# Mutating a nanobody against a Deinococcus helix-turn-helix regulator

The target is a helix-turn-helix transcriptional regulator from Deinococcus.

Target sequence: MSVKRRSSALSIQEVQYLERLGAHIRALRQAHELGLDELADRAGLHRTHLWKIEKGQLNAGAISYVRLASQLGVAPGELFPAFPLPPDQAQREPS

Starting nanobody, numbered sequentially along the chain: QVKLEESGGGSVQTGGSLRLTCAASGRLSDFFWVGWFRQAPGKEREFVSGIFWSSGGRGYADSVKGRFTISRDNAKNTVDLQMNSLKPEDTAIYYCAAIAPSASGGGFDALLYWGQGTQVTVSS

Modelled complex:
């Protein structure tokens, strides 16, 4: 008999989702011409946490994303891509 | 390579309307987000409006809410910015920007593309 608590480890789809979300946040930050430290300060986040968020390496709390959305000019619910990610994002076109 | 082309700029009197269009060459179905930024002479570039390509979710800067409307046309691969009740402070070069995925570096990354800009001038 094997009894395990449900793991807190993320699935492949969830890891990919966080990477897409983070890349989107980073691209919006760059479009606003904001440095990492400046956005982190405005959003009330540590610089290291924002860096990890942008790399998809941190599953941050909902309030962190709300704060980022506010500073980046998007509504909080509109920061988040569809889940699961659409298949066309990961596909290479055949040559 | 994605290229963005803005159109619809011009001169208009206060209270007038203009419609900007951003068209892309290449695969717009790959975009996460398309939006507009503007830059007046001697000022920093500022966010105006944006739209998520797949969901249609929209955002607006406070200074344009209620006057500007962003929309997309999936069939034409375009994003439009309808600008109503224009004011002299809306005078700027308006840039289309797009955020698309990139597979560079072995992960889910994103690239930011810019159009060349279109002038909007609002006279009193």
């Amino acid at each position: 008999m094997s009894v395990k608590r449900r793991s807190s480890a993320l699935s492949i789809q969830e890891v990919q989702y966080l990477e897409r979300l983070g890349a989107h946040i980073r691209a919006l930050r760059q479009a606003h011409e904001l440095g990492l430290d400046e956005l982190a300060d405005r959003a009330g986040l540590h610089r290291t946490h924002l860096w990890k968020i942008e790399k998809g390496q941190l599953n941050a709390g909902a309030i962190s994303y709300v704060r980022l959305a506010s500073q980046l000019g998007v509504a909080p619910g509109e920061l988040f891509p569809a889940f699961p990610l659409p298949p066309d994002q990961a596909q290479r076109e055949p040559s | 390579q994605v290229k963005l082309e803005e159109s619809g700029g011009g001169s208009v009197q206060t209270g007038g309307s203009l419609r900007l269009t951003c068209a892309a060459s290449g695969r717009l179905s790959d975009f996460f987000w398309v939006g507009w930024f503007r830059q007046a002479p001697g000022k920093e570039r500022e966010f105006v409006s944006g739209i998520f390509w797949s969901s249609g979710g929209r955002g607006y800067a406070d200074s344009v809410k209620g006057r500007f409307t962003i929309s997309r046309d999936n069939a034409k691969n375009t994003v439009d910015l309808q600008m109503n009740s224009l004011k002299p402070e809306d005078t700027a070069i308006y840039y289309c920007a797009a955020i698309a995925p990139s597979a560079s570096g072995g992960g889910f990354d994103a690239l930011l593309y810019w159009g060349q800009g279109t002038q909007v001038t609002v006279s009193s």

Every structure and every effect on binding described here is predicted by computation rather than measured.

## The CDRs and the edges of the site

Trial 1 changes phenylalanine 108 to tyrosine in the binder's CDR3, and predicted binding is essentially unchanged. Phe108 lies against the target's Gln16, Glu19, Leu85 and Ala90. Tyrosine covers much the same patch and hydrogen-bonds to target Gln16 and Gln91, but these bonds may only replace ones that water would provide. The starting design remains the running best.

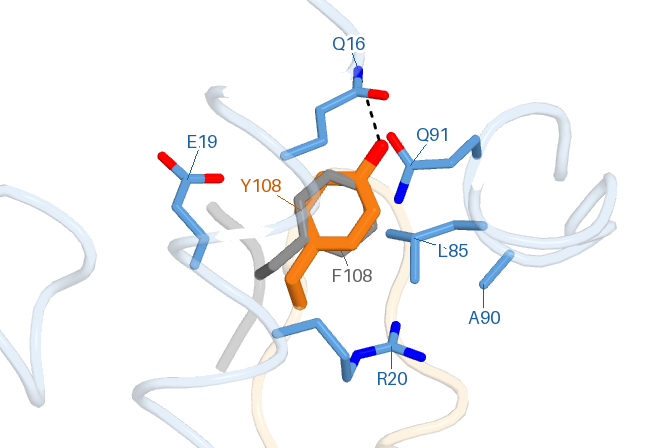
Phenylalanine 108 to tyrosine, with the old side chain gray, the new one orange, and target residues including Gln16, Glu19 and Gln91 blue. Only one of the repeated predictions is pictured each time, with dashes for its possible hydrogen bonds; the text counts only contacts that most of the models share.

Trial 2, phenylalanine 52 to valine in CDR2, also leaves predicted binding about level and is not kept. The ring touches target Glu78 and Leu79, while valine reaches only Glu78. The contact with Leu79 seems to be worth little from this position.

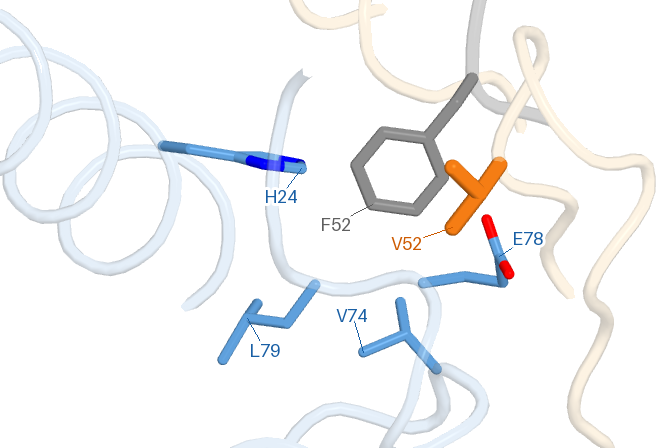
Phenylalanine 52 to valine, beside target His24, Val74, Glu78 and Leu79.

In trial 3, serine 29 to lysine in CDR1 makes no appreciable difference to predicted affinity. Neither side chain has a lasting contact with the target. The binder's neighbouring Asp30 comes close to the like-charged target Asp88, with no evident net cost. Ser29 stays.

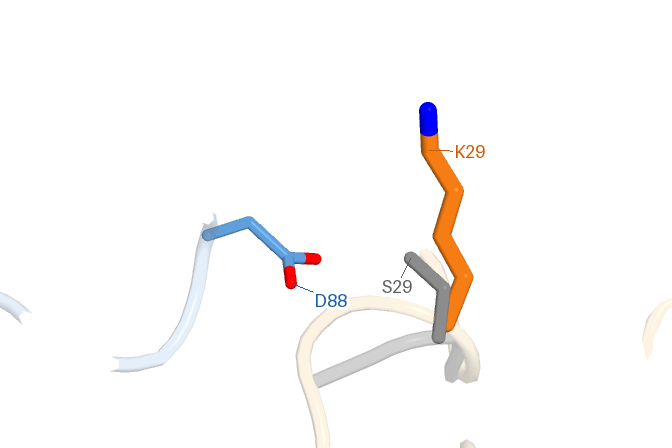
Serine 29 to lysine, shown with target Asp88.

## Around the target's Arg20, His24 and Leu28

Trial 4 mutates proline 101 to threonine in CDR3, and predicted binding is stronger. Proline only grazes target Gln89, whereas threonine rests against the helical Arg20. Elsewhere, binder Phe52 loses touch with target Leu79. Threonine brings a hydroxyl and frees the backbone from proline's ring, which may let the loop settle against the helix. The mutation enters the running best.

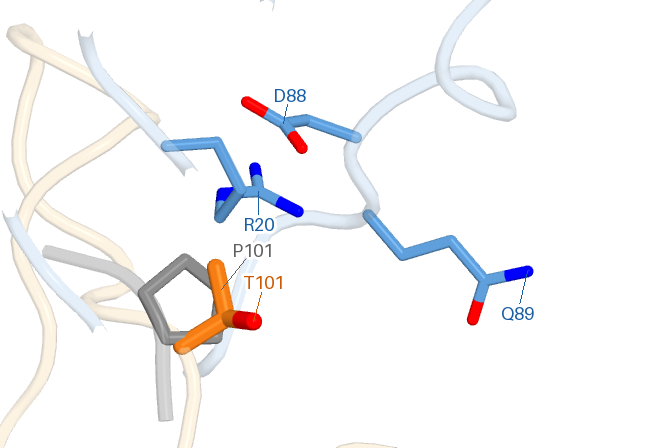
Proline 101 to threonine, near target Arg20, Asp88 and Gln89.

With trial 5, phenylalanine 52 to tyrosine, the modelled interface deteriorates. Tyrosine keeps the ring's current contacts with target Val74 and Glu78, and adds hydrogen bonds to His24 and the Glu78 backbone. Binder Ile99 also gains contact with that histidine. These additions do not explain the loss. Since both phenylalanine and valine are tolerated, one possibility is that burying a hydroxyl here costs more than its bonds repay. Phe52 is retained.

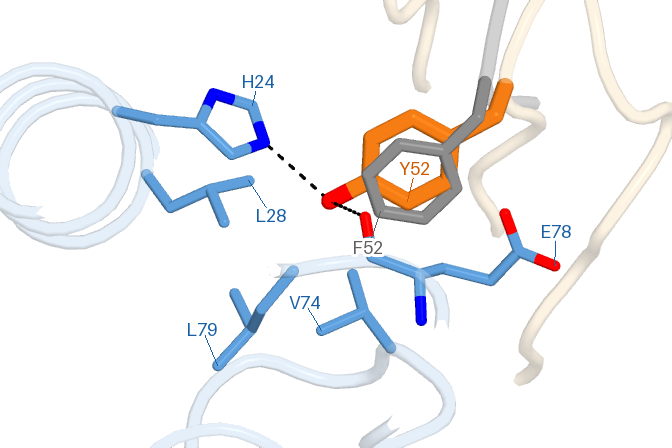
Phenylalanine 52 to tyrosine, among target His24, Val74 and Glu78.

Trial 6, phenylalanine 32 to tryptophan in CDR1, is expected to enhance affinity. Phe32 already sits on target His24 and Leu28, and the larger indole holds both while extending to Leu79. It plausibly covers this largely hydrophobic patch more completely. Trp32 joins Thr101 in the running best.

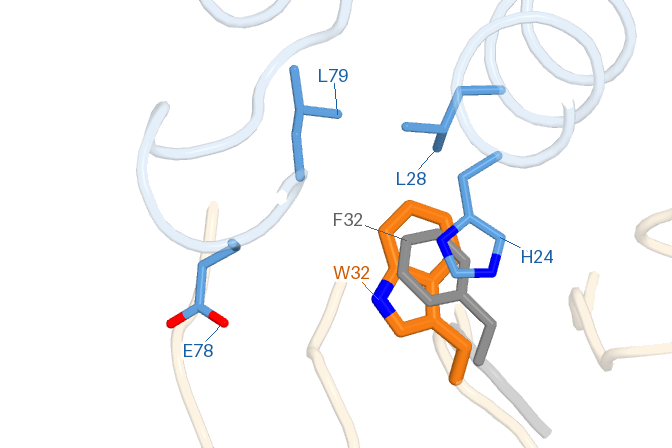
Phenylalanine 32 to tryptophan, with target His24, Leu28 and Leu79.

Trial 7 takes tryptophan 32 to threonine, and predicted binding is far weaker. Threonine gives up target His24, Leu28 and Leu79 and meets Arg20 instead. The nanobody shifts, so that its Trp33 picks up target His24 while its Ala110 loses it. Taken with the phenylalanine result, this suggests that a broad aromatic face at position 32 helps to seat the binder. Trp32 stays.

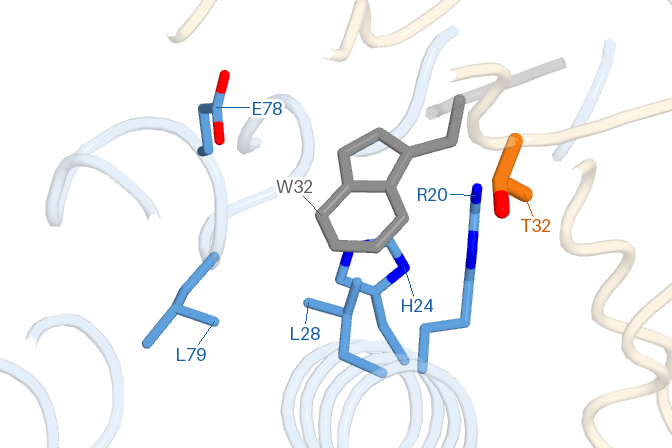
Tryptophan 32 to threonine, with target Arg20, His24, Leu28 and Leu79.

## CDR3 near the target's Glu19 and Asp88

Trial 8 changes phenylalanine 108 to tryptophan with little effect on predicted binding, and it is not carried forward. The indole still touches target Gln16, Arg20 and Leu85 but drops Glu19 and Gln91. A larger ring apparently has nothing extra to offer this mostly polar patch.

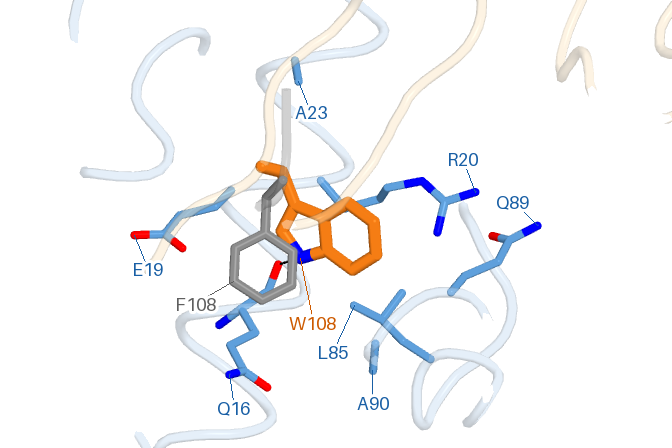
Phenylalanine 108 to tryptophan, near target Gln16, Glu19, Arg20 and Leu85.

Trial 9 combines phenylalanine 31 to leucine in CDR1 with phenylalanine 108 to lysine, and predicted binding is improved. Position 31 has no persistent target contact in either form. Lys108 keeps only Glu19 from the ring's set of target partners, and binder Ala110 loses target His24.

A positive side chain beside a glutamate is chemically reasonable, although the model shows packing and no salt bridge. Leu31 could also help indirectly through the shape of CDR1, so neither mutation can be given the credit alone. Both pass into the running best.

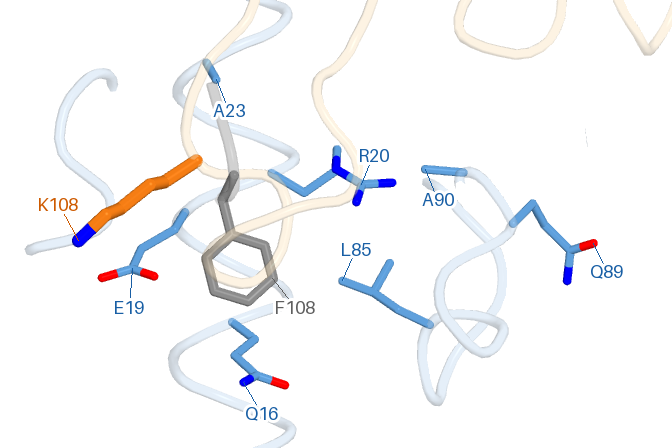
Phenylalanine 108 to lysine, near target Gln16, Glu19, Arg20 and Leu85.

In trial 10, phenylalanine 52 to lysine and lysine 108 to tryptophan together reduce predicted binding sharply. Lys52 leaves target Val74 and hydrogen-bonds to the backbone of Gly77 and Phe80, while Trp108 spreads over target Gln16, Glu19, Arg20 and Leu85. The binder moves: Trp32 comes off target Leu28, and the hydrogen bonds from Ser55 to target Glu78 and from the Gly107 backbone to target Arg20 disappear.

Because Trp108 is tolerated in trial 8, the charge at position 52 is the likelier cause, though the background differs and the effects are not separated. Neither mutation is kept.

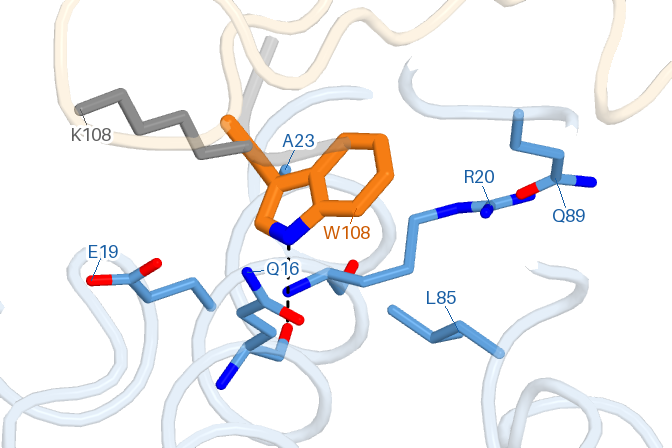
Lysine 108 to tryptophan, shown with target Gln16, Glu19, Arg20 and Leu85.

Trial 11 pairs tryptophan 33 to tyrosine in CDR1 with alanine 103 to threonine in CDR3, and predicted affinity stays about where it is. Tyrosine preserves the contact with target Leu28. Thr103 leans on target Asp88, where alanine only brushes Asp88 and Ala90. Both changes may be harmless, or their effects may cancel. The running best is unchanged.

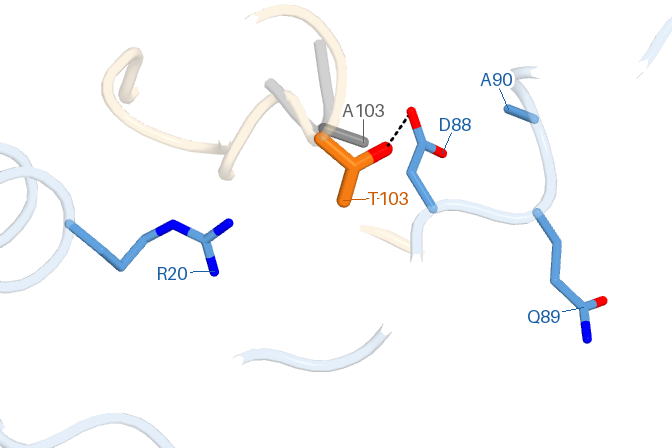
Alanine 103 to threonine, beside target Asp88, Gln89 and Ala90.

## The target's Glu78 and the helix under CDR3

Trial 12 introduces serine 29 to asparagine and, in CDR2, serine 55 to aspartate. Predicted binding is much weaker, and the variant cannot be placed reliably on the target. In the running best, Ser55 hydrogen-bonds to target Glu78, so aspartate would put one negative charge next to another. That is a plausible cause, especially as position 29 makes no stable contact and tolerates lysine. Both serines remain.

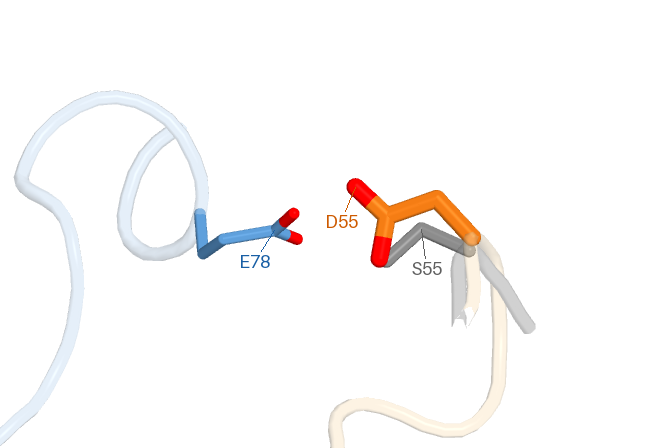
Serine 55 to aspartate beside target Glu78, with the variant laid onto the earlier design's pose.

Trial 13, arginine 27 to lysine in CDR1 plus isoleucine 99 to arginine in CDR3, is expected to reduce affinity greatly and is discarded. No dependable binding arrangement emerges, so only the old contacts can guide an explanation. Binder Arg27 forms a salt bridge with target Glu93, which lysine could in principle preserve. Ile99 covers target Ala27 and Leu28, a nonpolar surface that seems poorly suited to arginine. The second mutation looks more disruptive, but it is not tested alone.

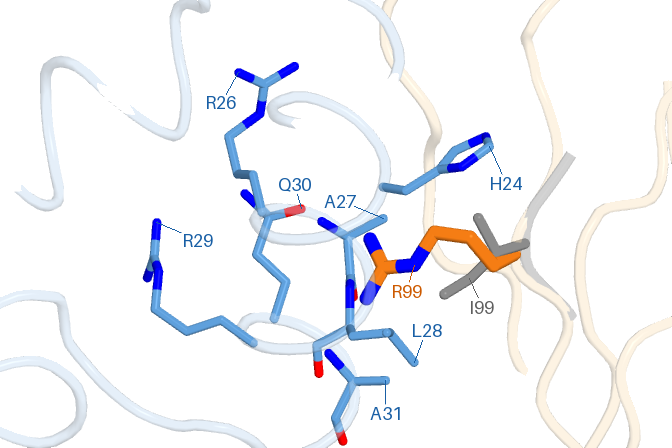
Isoleucine 99 to arginine near target Ala27, Leu28 and Ala31, with the variant superimposed on the earlier design's pose.

Trial 14 changes glycine 57 to asparagine in CDR2 and threonine 101 to glutamine, and predicted binding is reduced. Asn57 gains a hydrogen bond to target Glu78, which glycine hardly reaches. Thr101 by now both contacts target Arg20 and hydrogen-bonds to His24; glutamine bonds to Arg20 and loses the link to His24. The shorter threonine may fit the helix better, or CDR2 may depend on glycine's flexibility. The pair is dropped.

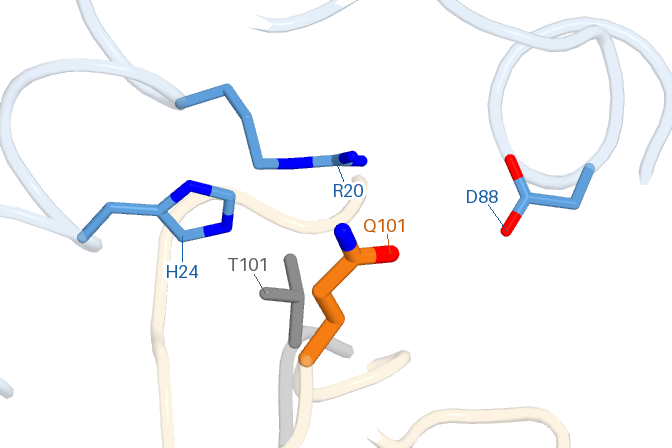
Threonine 101 to glutamine, with target Arg20, His24 and Asp88.

In trial 15, glycine 106 to valine and leucine 112 to phenylalanine, both in CDR3, make the modelled interface deteriorate severely. The variant's position on the target is too uncertain to assign contacts. Beforehand, Gly106 skims target Gln16, Arg20 and Leu85, and Leu112 fits against target Gln30 and Ala31. Added bulk at either site could crowd the helix, and valine could also strain the loop. Neither is adopted.

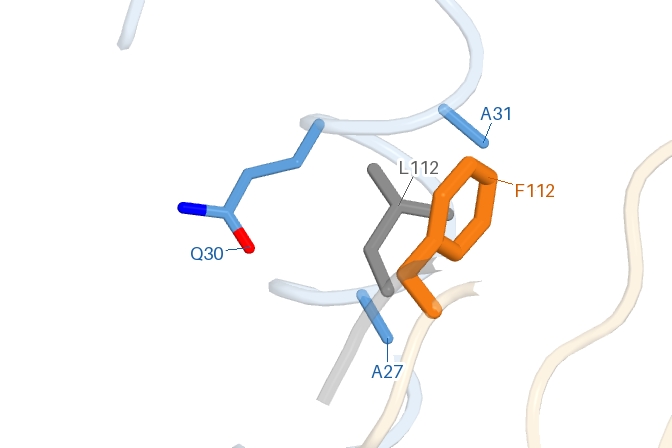
Leucine 112 to phenylalanine, beside target Ala27, Gln30 and Ala31.

Trial 16 makes the mutations glycine 107 to phenylalanine and leucine 112 to asparagine. Predicted binding is again far weaker, with no trustworthy model of the complex. The backbone of Gly107 hydrogen-bonds to target Arg20, an arrangement that a large ring might disturb. Asparagine, meanwhile, would replace leucine's nonpolar contact with target Ala31 by a polar amide. Either or both could be responsible, and the running best stands.

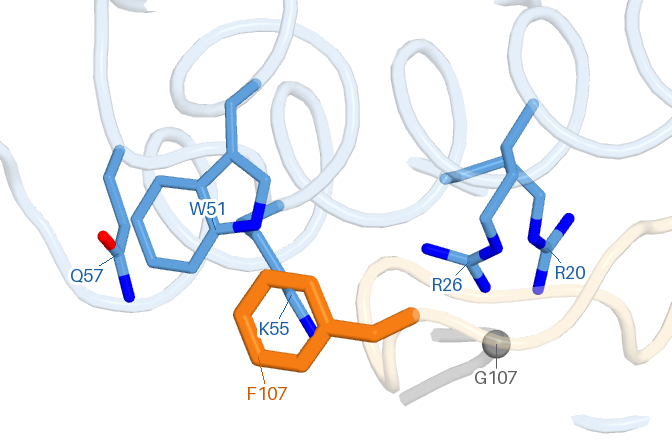
Glycine 107 to phenylalanine, overlaid on the earlier design's pose, with target residues including Arg20, Arg26 and Trp51.

## Loop positions bordering the interface

Trial 17 changes only aspartate 30 to glycine in CDR1, and predicted affinity falls steeply. Neither residue holds a contact with the target, so direct interactions do not explain the result. The nanobody does shift, and one possibility is that glycine loosens the loop that presents Trp32 and Trp33. Asp30 is retained.

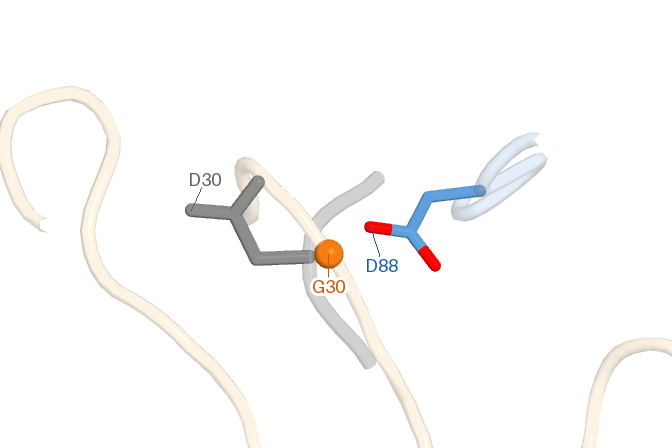
Aspartate 30 to glycine with target Asp88, showing the old binder laid onto the new pose.

Trial 18 couples aspartate 30 to glutamate with glycine 59 to proline in CDR2, and predicted binding is greatly reduced. The contacts again say little: position 30 still has no regular partner, and Pro59 lightly touches target Gly73 and Val74 where glycine grazes Gly73. Proline might distort the backbone, but the result with Gly30 means that losing aspartate could matter too. Both mutations are set aside.

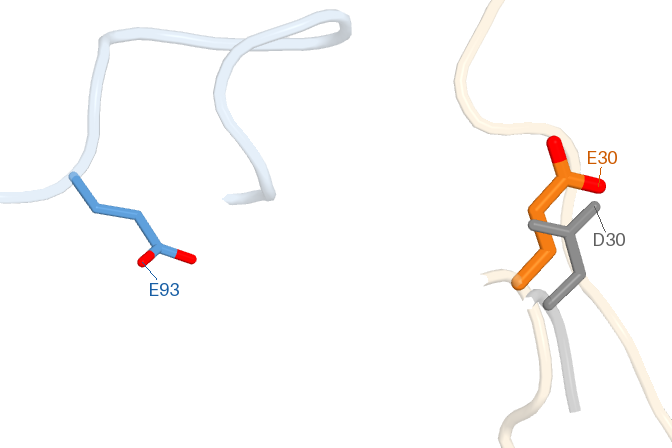
Aspartate 30 to glutamate, shown with target Glu93.

## The whole interface

The best design overall is the one from trial 9. It carries phenylalanine 31 to leucine, phenylalanine 32 to tryptophan, proline 101 to threonine and phenylalanine 108 to lysine. Its predicted binding is far stronger than that of the starting nanobody, and its interface is modelled with confidence.

Final sequence: QVKLEESGGGSVQTGGSLRLTCAASGRLSDLWWVGWFRQAPGKEREFVSGIFWSSGGRGYADSVKGRFTISRDNAKNTVDLQMNSLKPEDTAIYYCAAIATSASGGGKDALLYWGQGTQVTVSS

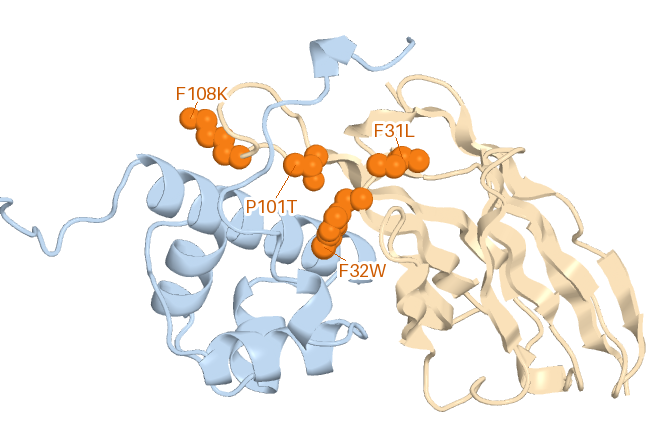
The whole final complex, with the target pale blue, the binder pale orange and the side chains that differ from the start as orange spheres.

The predictions favor a binder that covers the target helix from Ala23 to His32 with aromatic and aliphatic side chains. On target His24 and Leu28, binder position 32 does best with tryptophan, followed by phenylalanine, with threonine far behind. The binder's Trp33, Ile99, Ala110 and Leu112 continue this surface, and its framework residues Phe37, Phe47 and Trp114 cover the region of target Ala31 and His32.

Around that core, the favored design is more polar. Thr101 meets target Arg20 and His24, the Gly107 backbone bonds to target Arg20, and Ser55 bonds to target Glu78. Binder Arg27 and Arg45 form salt bridges with target Glu93 and Glu33, respectively. Position 108 does not need a ring, and lysine beside target Glu19 is favored when it comes with Leu31. Position 52 fares best with a nonpolar side chain, either phenylalanine or valine.

The predictions argue against threonine at binder position 32, tyrosine at 52 and glycine at 30. More tentatively, since the evidence comes from paired mutations, they disfavor positive charge at 52 or 99, negative charge at 55, and replacing Leu112 or the glycines of CDR2 and CDR3 at 57, 59, 106 and 107. Extra hydrogen bonds alone do not reliably improve predicted binding here, and the models favor keeping the hydrophobic cover on the helix along with the loop residues that appear to position it.